Engineer: The target is a DUF551 domain-containing protein from Enterobacteriaceae.

Target sequence: NPGRFTQPVPVTPDGWISCSERMPDDTKMLLAFSQGQIVAAYWNWVMSPIDYKKYRAFTYLSGNILDDVTHWMPLPEPPQEVNRG

Starting minibinder: GITVSVTVDKDGNPVLRFTDKNGKEVAVNLKDLKDVDISVEQLSDGTVILRITTDKDIDEDAVMDVIVEAFKKAKKALGEPLPPVNVFFFRQ

Predicted structure:
């Protein structure tokens, strides 16, 4: 009985990465899942406007802080323009 | 509020320029940042977007330290809060 010896599998759809497992390693545009919505975002270096300390945060494309991100994924590869087969 | 821009000095070093509403300007030379291009965009709410482009491996954390120190120096010289900053790194 394989179910007896396995832990429940977390329900994370293919391609999504949980923030509890791994954070992004670049500043390219990505998809973030926040409060039930998919949002185009960045994982940026940010400075606090109060004391100018640096930190990493998800931001909207505008640069404003995007709170409560639980999952992220890279953008899909763009469609290939030239198709010979 | 404070306007932020960037120029390049005669030696090729980026220089951040901070101007208050009265026209007082502070310039901070980023001579420690080699082999990067820096551009500045400032959003309507004052937020500064720095875009750093390079074809080298760089230590982003160390570059952020240089930027933070530049903003701290400008804040001290102008005596008023500076806008928040988001920094984007682009590799060629």
């Amino acid at each position: 009985n394989p179910g007896r010896f396995t832990q429940p599998v977390p329900v994370t759809p293919d391609g999504w990465i949980s923030c509890s497992e791994r954070m992004p390693d670049d500043t390219k545009m990505l998809l973030a899942f926040s409060q039930g919505q998919i949002v185009a975002a960045y994982w940026n270096w940010v400075m606090s406007p109060i004391d100018y300390k640096k930190y990493r945060a998800f931001t909207y494309l505008s640069g404003n802080i995007l709170d409560d991100v639980t999952h992220w994924m890279p953008l899909p590869e763009p469609p290939q323009e030239v198709n010979r087969g | 509020g404070i306007t932020v821009s960037v120029t390049v000095d005669k030696d090729g070093n980026p220089v951040l320029r901070f101007t208050d509403k009265n026209g007082k300007e502070v310039a901070v030379n980023l001579k420690d940042l080699k082999d990067v291009d820096i551009s500045v965009e400032q959003l309507s709410d004052g937020t500064v977007i720095l875009r750093i482009t390079t074809d080298k491996d760089i230590d982003e954390d160390a570059v952020m330290d240089v930027i933070v120190e530049a903003f701290k120096k400008a804040k001290k010289a102008l005596g008023e809060p500076l806008p928040p900053v988001n920094v984007f790194f682009f590799r060629q």

All structures and changes in binding discussed here are computed predictions, not measurements.

Evaluate F71Y in the binder: is the variant better, worse or equivalent?

Analyst: Equivalent, by prediction. Either ring, projecting from the binder's first helix, rests against target M47 and Y52. The added hydroxyl finds no new partner, and the starting design remains the incumbent.

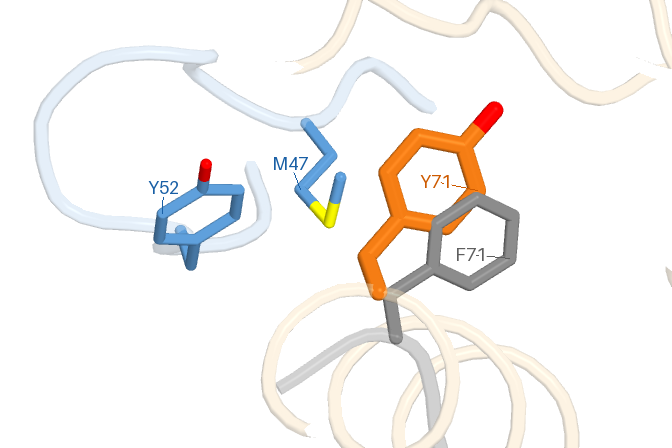
Binder mutation F71Y, with the old side chain in gray, the new one in orange, and target M47 and Y52 in blue. Here and below, any dashes link polar atoms that lie close in one sampled model; the text follows the consensus of the predictions, so the two can differ.

Engineer: How would you describe the impact of M64L on binding?

Analyst: Negative, the prediction says, so it is dropped. This helix methionine lies against target W45 and K54, whereas the leucine variant cannot be placed reliably. Perhaps a flexible, unbranched chain fits here better than a branched one.

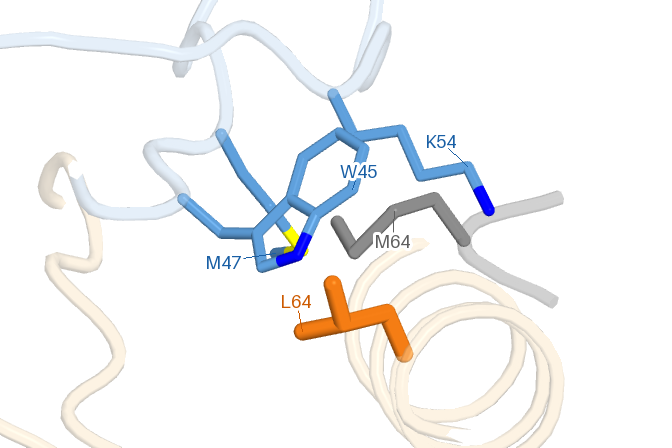
M64L beside target W45, M47 and K54.

Engineer: Could D45E weaken the interaction with the target?

Analyst: Unlikely; predicted binding stays similar. This binder loop residue only grazes target N64, and lengthening the acidic side chain doesn't change that. The incumbent stands.

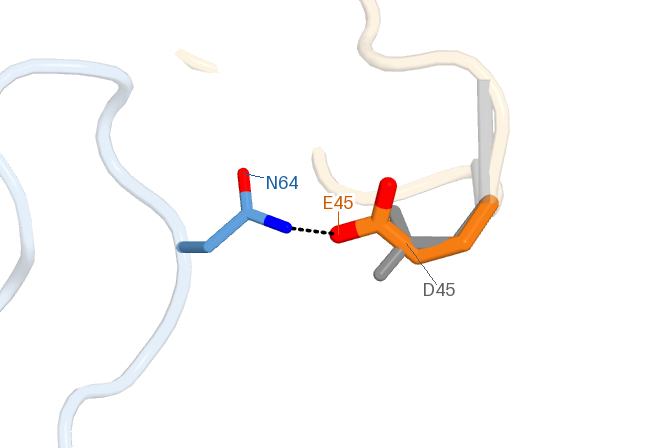
D45E near target N64, with the old binder overlaid on the new pose.

Engineer: Is binding gained or reduced with K75M?

Analyst: Neither; it is modelled as about the same, so lysine stays. Both side chains lean from the helix onto target Y52, suggesting that the contact uses lysine's hydrocarbon stretch more than its charge.

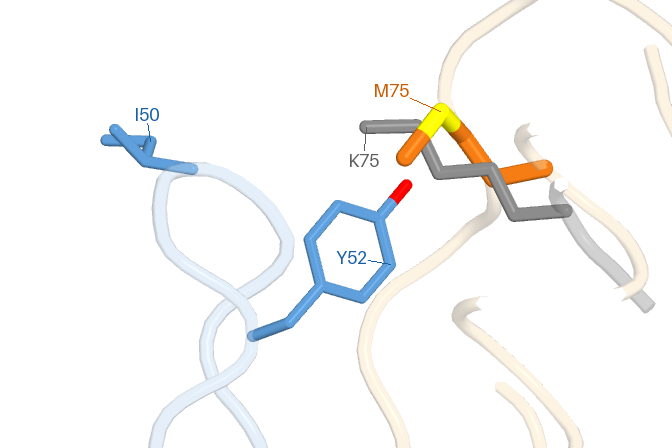
K75M with target I50 and Y52.

Engineer: Evaluate M64W together with V87W: better binder, worse binder or equivalent?

Analyst: A far worse binder, as predicted, and the pair is discarded. In the incumbent, M64 contacts target W45 and K54, while V87, on the sixth strand, hydrogen-bonds to W45 backbone to backbone. The variant has no dependable placement. The bulky indoles may crowd that patch, though neither can be blamed individually.

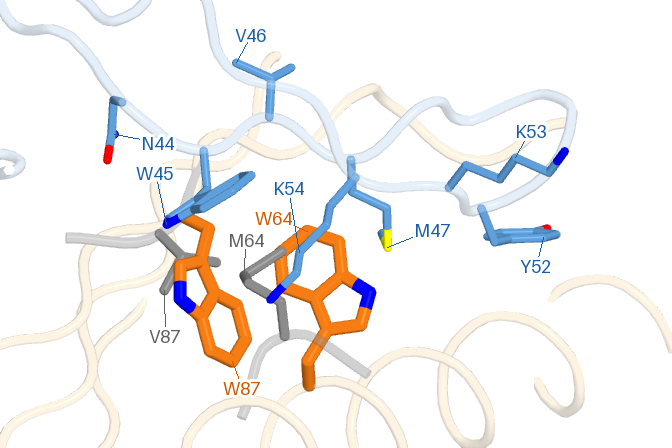
M64W and V87W among target residues including W45, M47 and K54.

Engineer: What impact does E60M have on binding?

Analyst: A negligible one is expected, and the incumbent holds. The helix glutamate hydrogen-bonds to target W45, while methionine nestles against it instead. A polar contact seems to be traded for a nonpolar one of similar worth.

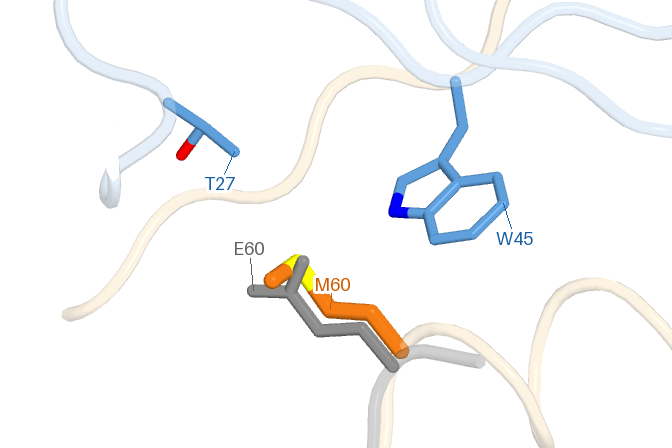
E60M near target T27 and W45.

Engineer: Could D45Q with F89Y weaken the interaction?

Analyst: Probably not; computed binding is similar, and neither is kept. The loop glutamine forms a hydrogen bond to target N64, which aspartate only brushed. On the sixth strand, binder Y89 retains the backbone hydrogen bond to target T27 but loses phenylalanine's contact with W45. The gain and loss may cancel, or both may be minor.

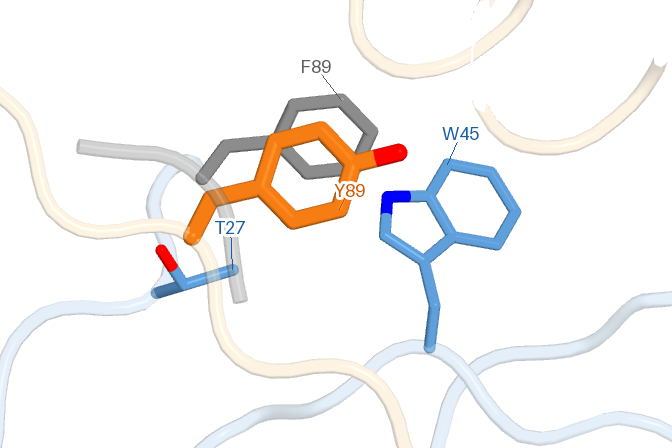
F89Y with target T27 and W45.

Engineer: Is binding gained or reduced with K75W and P84F?

Analyst: Neither, in the prediction, so the starting design is still the incumbent. Tryptophan meets target Y52 as lysine does. In the loop before the sixth strand, proline touches only target P49, while phenylalanine also reaches V46, M47, S48 and I65. The contacts don't explain why that broader coverage brings no benefit.

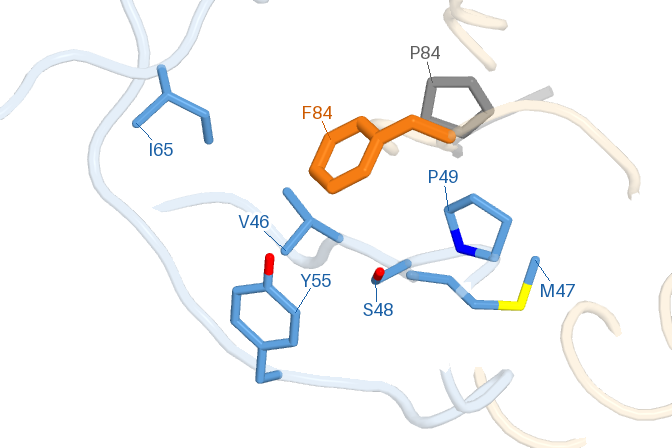
P84F with target residues including V46, P49 and I65.

Engineer: Evaluate P84Y with N86A: better, worse or equivalent?

Analyst: A far better binder by prediction, and it becomes the incumbent. Binder Y84 keeps proline's contact with target P49, adds V46 and I65, and hydrogen-bonds to the backbone of G63. Previously binder N86, on the sixth strand, bonded to that backbone; alanine now simply sits against G63. Binder F71 loses touch with target Y52.

Tyrosine offers a ring for nonpolar surface and a hydroxyl for exposed backbone, and alanine may leave it room. That is an inference, since neither mutation appears alone.

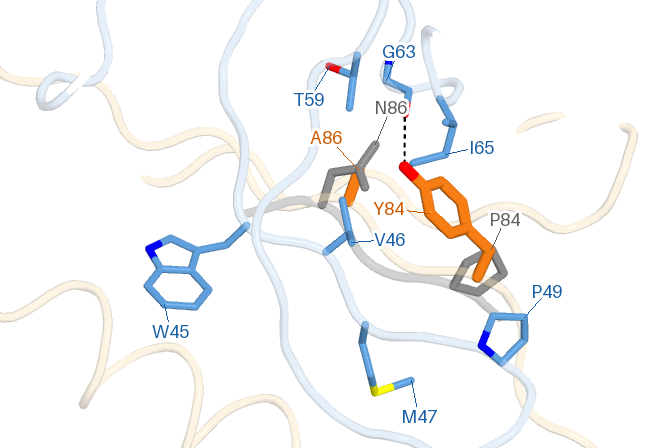
P84Y and N86A with target residues including V46, P49, G63 and I65.

Engineer: How would you describe the impact of R51N with A86M?

Analyst: Strongly negative, as modelled, so the incumbent stays. On the fifth strand, asparagine gives up arginine's faint touch on target L61. Methionine reaches target V46 as well as G63, but G63 loses its hydrogen bond with binder Y84 and its contacts with binder I49 and F88. Glycine allows a close approach, which a longer side chain at 86 may obstruct, although R51N could contribute too.

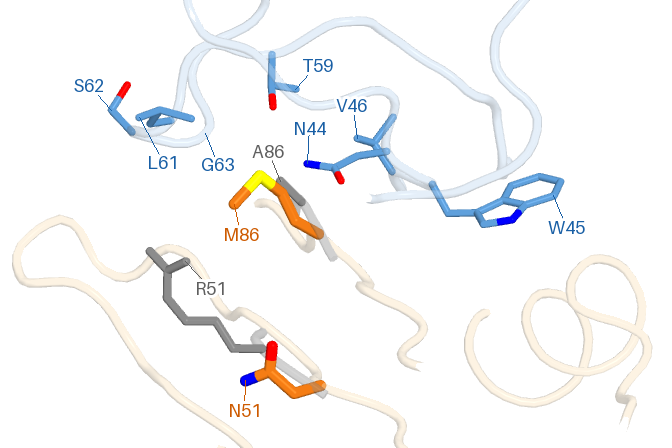
A86M and R51N with target residues including V46, L61 and G63.

Engineer: Could R51I with L82M weaken the interaction?

Analyst: Unlikely; it is expected to stay similar, and neither is adopted. Isoleucine also lets go of target L61, which hints that A86M is the costlier mutation in the previous variant. Loop residue 82 still rests on target Y52 and adds a backbone hydrogen bond to it, and binder D45 bonds to target N64, with no evident net benefit.

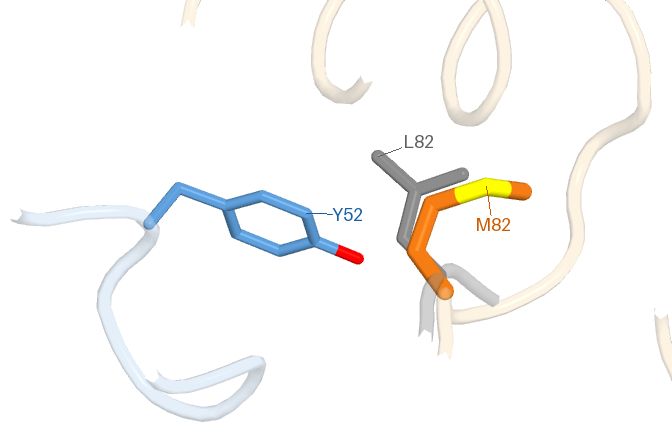
L82M beside target Y52.

Engineer: Is binding gained or reduced with V85L?

Analyst: Neither, by prediction, so valine stays. Both residues lie against target M47 and pair with its backbone, a strand interaction that needs no particular side chain. Binder M64 gains contact with target V46 and binder L82 gains a backbone hydrogen bond to target Y52, but binder Y84 loses its bond to target G63.

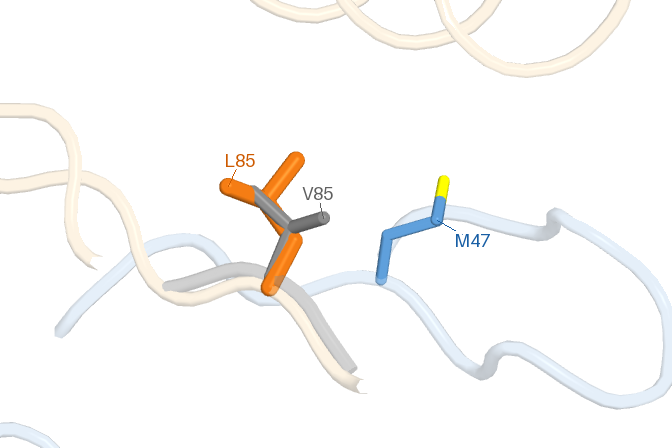
V85L beside target M47.

Engineer: Does E60D make a better, worse or equivalent binder?

Analyst: A better one, as computed, and it is the new incumbent. The shorter aspartate gives up the hydrogen bond to target W45 and only skims W45 and T27. Further along the helix, binder M64 gains contact with target V46 and M47, and binder D65 settles against target K54. Shortening the side chain may let the helix seat more snugly. As with E60M, the original hydrogen bond appears dispensable.

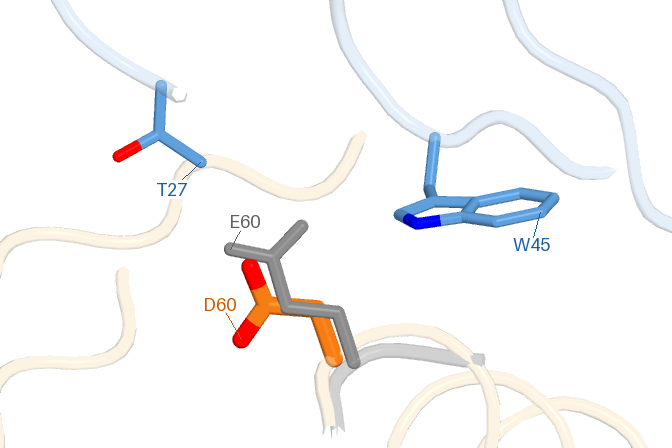
E60D near target T27 and W45.

Engineer: What is the impact of L43V with F88M?

Analyst: Strongly negative in the prediction, so both are dropped. On the fourth strand, leucine lightly touches target S62 and N64, and valine only N64. On the sixth, phenylalanine covers target Y42, N44 and G63, while methionine keeps just Y42. The helix contacts that came with E60D also vanish. Losing the broad, flat ring is a plausible cause, but the mutations aren't separated.

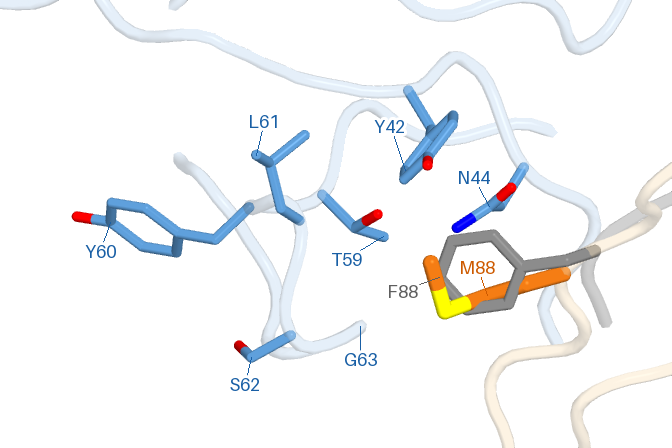
F88M with target residues including Y42, N44 and G63.

Engineer: Could L82Y weaken the interaction?

Analyst: Yes, it is predicted to weaken it greatly, and leucine stays. The loop leucine spans target M47 and Y52, whereas tyrosine contacts only Y52. Binder V68 and F71 now reach Y52 too, but M64 loses target V46 and M47, and D65 no longer presses against target K54. The larger, rigid ring may disturb how the helix sits.

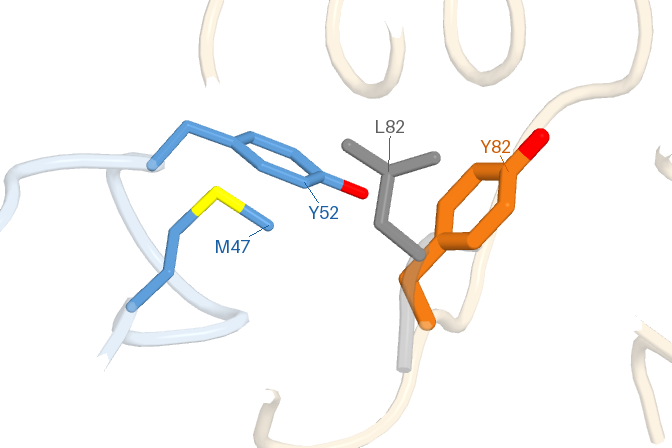
L82Y with target M47 and Y52.

Engineer: Is binding gained or reduced with L43K?

Analyst: Gained, by prediction, making this variant the incumbent. Where leucine hardly reaches the target loop, lysine hydrogen-bonds to the backbone of S62 and to N64. A long chain ending in an amine seems well suited to these polar partners, even though binder F89 loses contact with target W45.

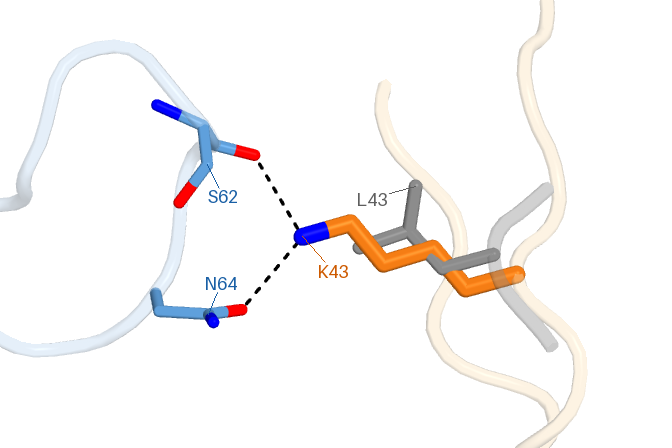
L43K with target S62 and N64.

Engineer: Evaluate M64I with P83I: better, worse or equivalent?

Analyst: Worse, as modelled, so neither is kept. Binder I64 holds target W45 and K54 but loses V46 and M47. Loop residue 83, which grazed target M47 and P49, now grazes only P49.

The binder also shifts. Its D60 hydrogen-bonds to target W45, its K72 meets Y52, and its A86 pairs with the backbone of M47, but its Y84 loses V46, P49 and the bond to G63. A poor fit for branched chains at 64 would agree with M64L, though replacing proline may also alter the loop.

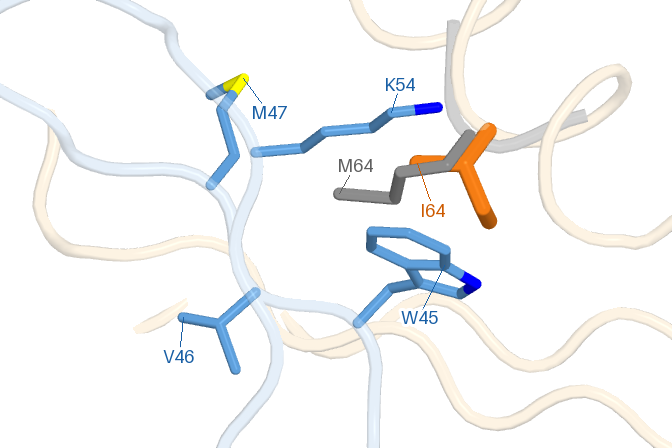
M64I with target W45, V46, M47 and K54.

Engineer: Which design is best overall?

Analyst: The incumbent carrying L43K, E60D, P84Y and N86A. It is predicted to bind far better than the start, with a confidently modelled interface.

Final sequence: GITVSVTVDKDGNPVLRFTDKNGKEVAVNLKDLKDVDISVEQKSDGTVILRITTDKDIDDDAVMDVIVEAFKKAKKALGEPLPYVAVFFFRQ

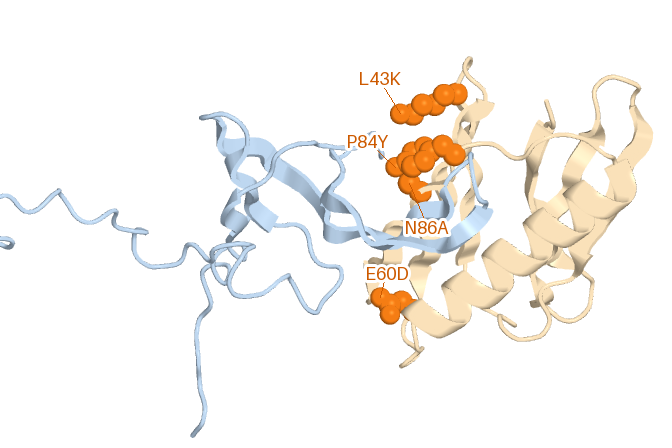
The final complex, with the target in pale blue, the binder in pale orange and the side chains that differ from the start as orange spheres.

Engineer: What does this target want from a binder?

Analyst: The predictions favor a strand that pairs with the target's backbone, joining binder V85 and V87 to target M47 and W45, with a helix seated alongside. On that helix, they favor flexible methionine at 64 against target W45, V46, M47 and K54, and a short aspartate at 60. Binder D61 and D65 form salt bridges with target K54, though no variant tests them.

Around target G63, they favor binder tyrosine at 84 combined with small alanine at 86, and probably an aromatic ring at 88. Binder lysine at 43 suits polar target S62 and N64, and leucine at 82 suits target M47 and Y52. Binder positions 45, 71, 75, 85 and 89 tolerate the substitutions tried without a predicted gain.

The predictions argue against leucine at 64 and tyrosine at 82. Less certainly, because the mutations come in pairs, they also disfavor isoleucine or tryptophan at 64, bulk at 86 or 87, and removing the ring at 88.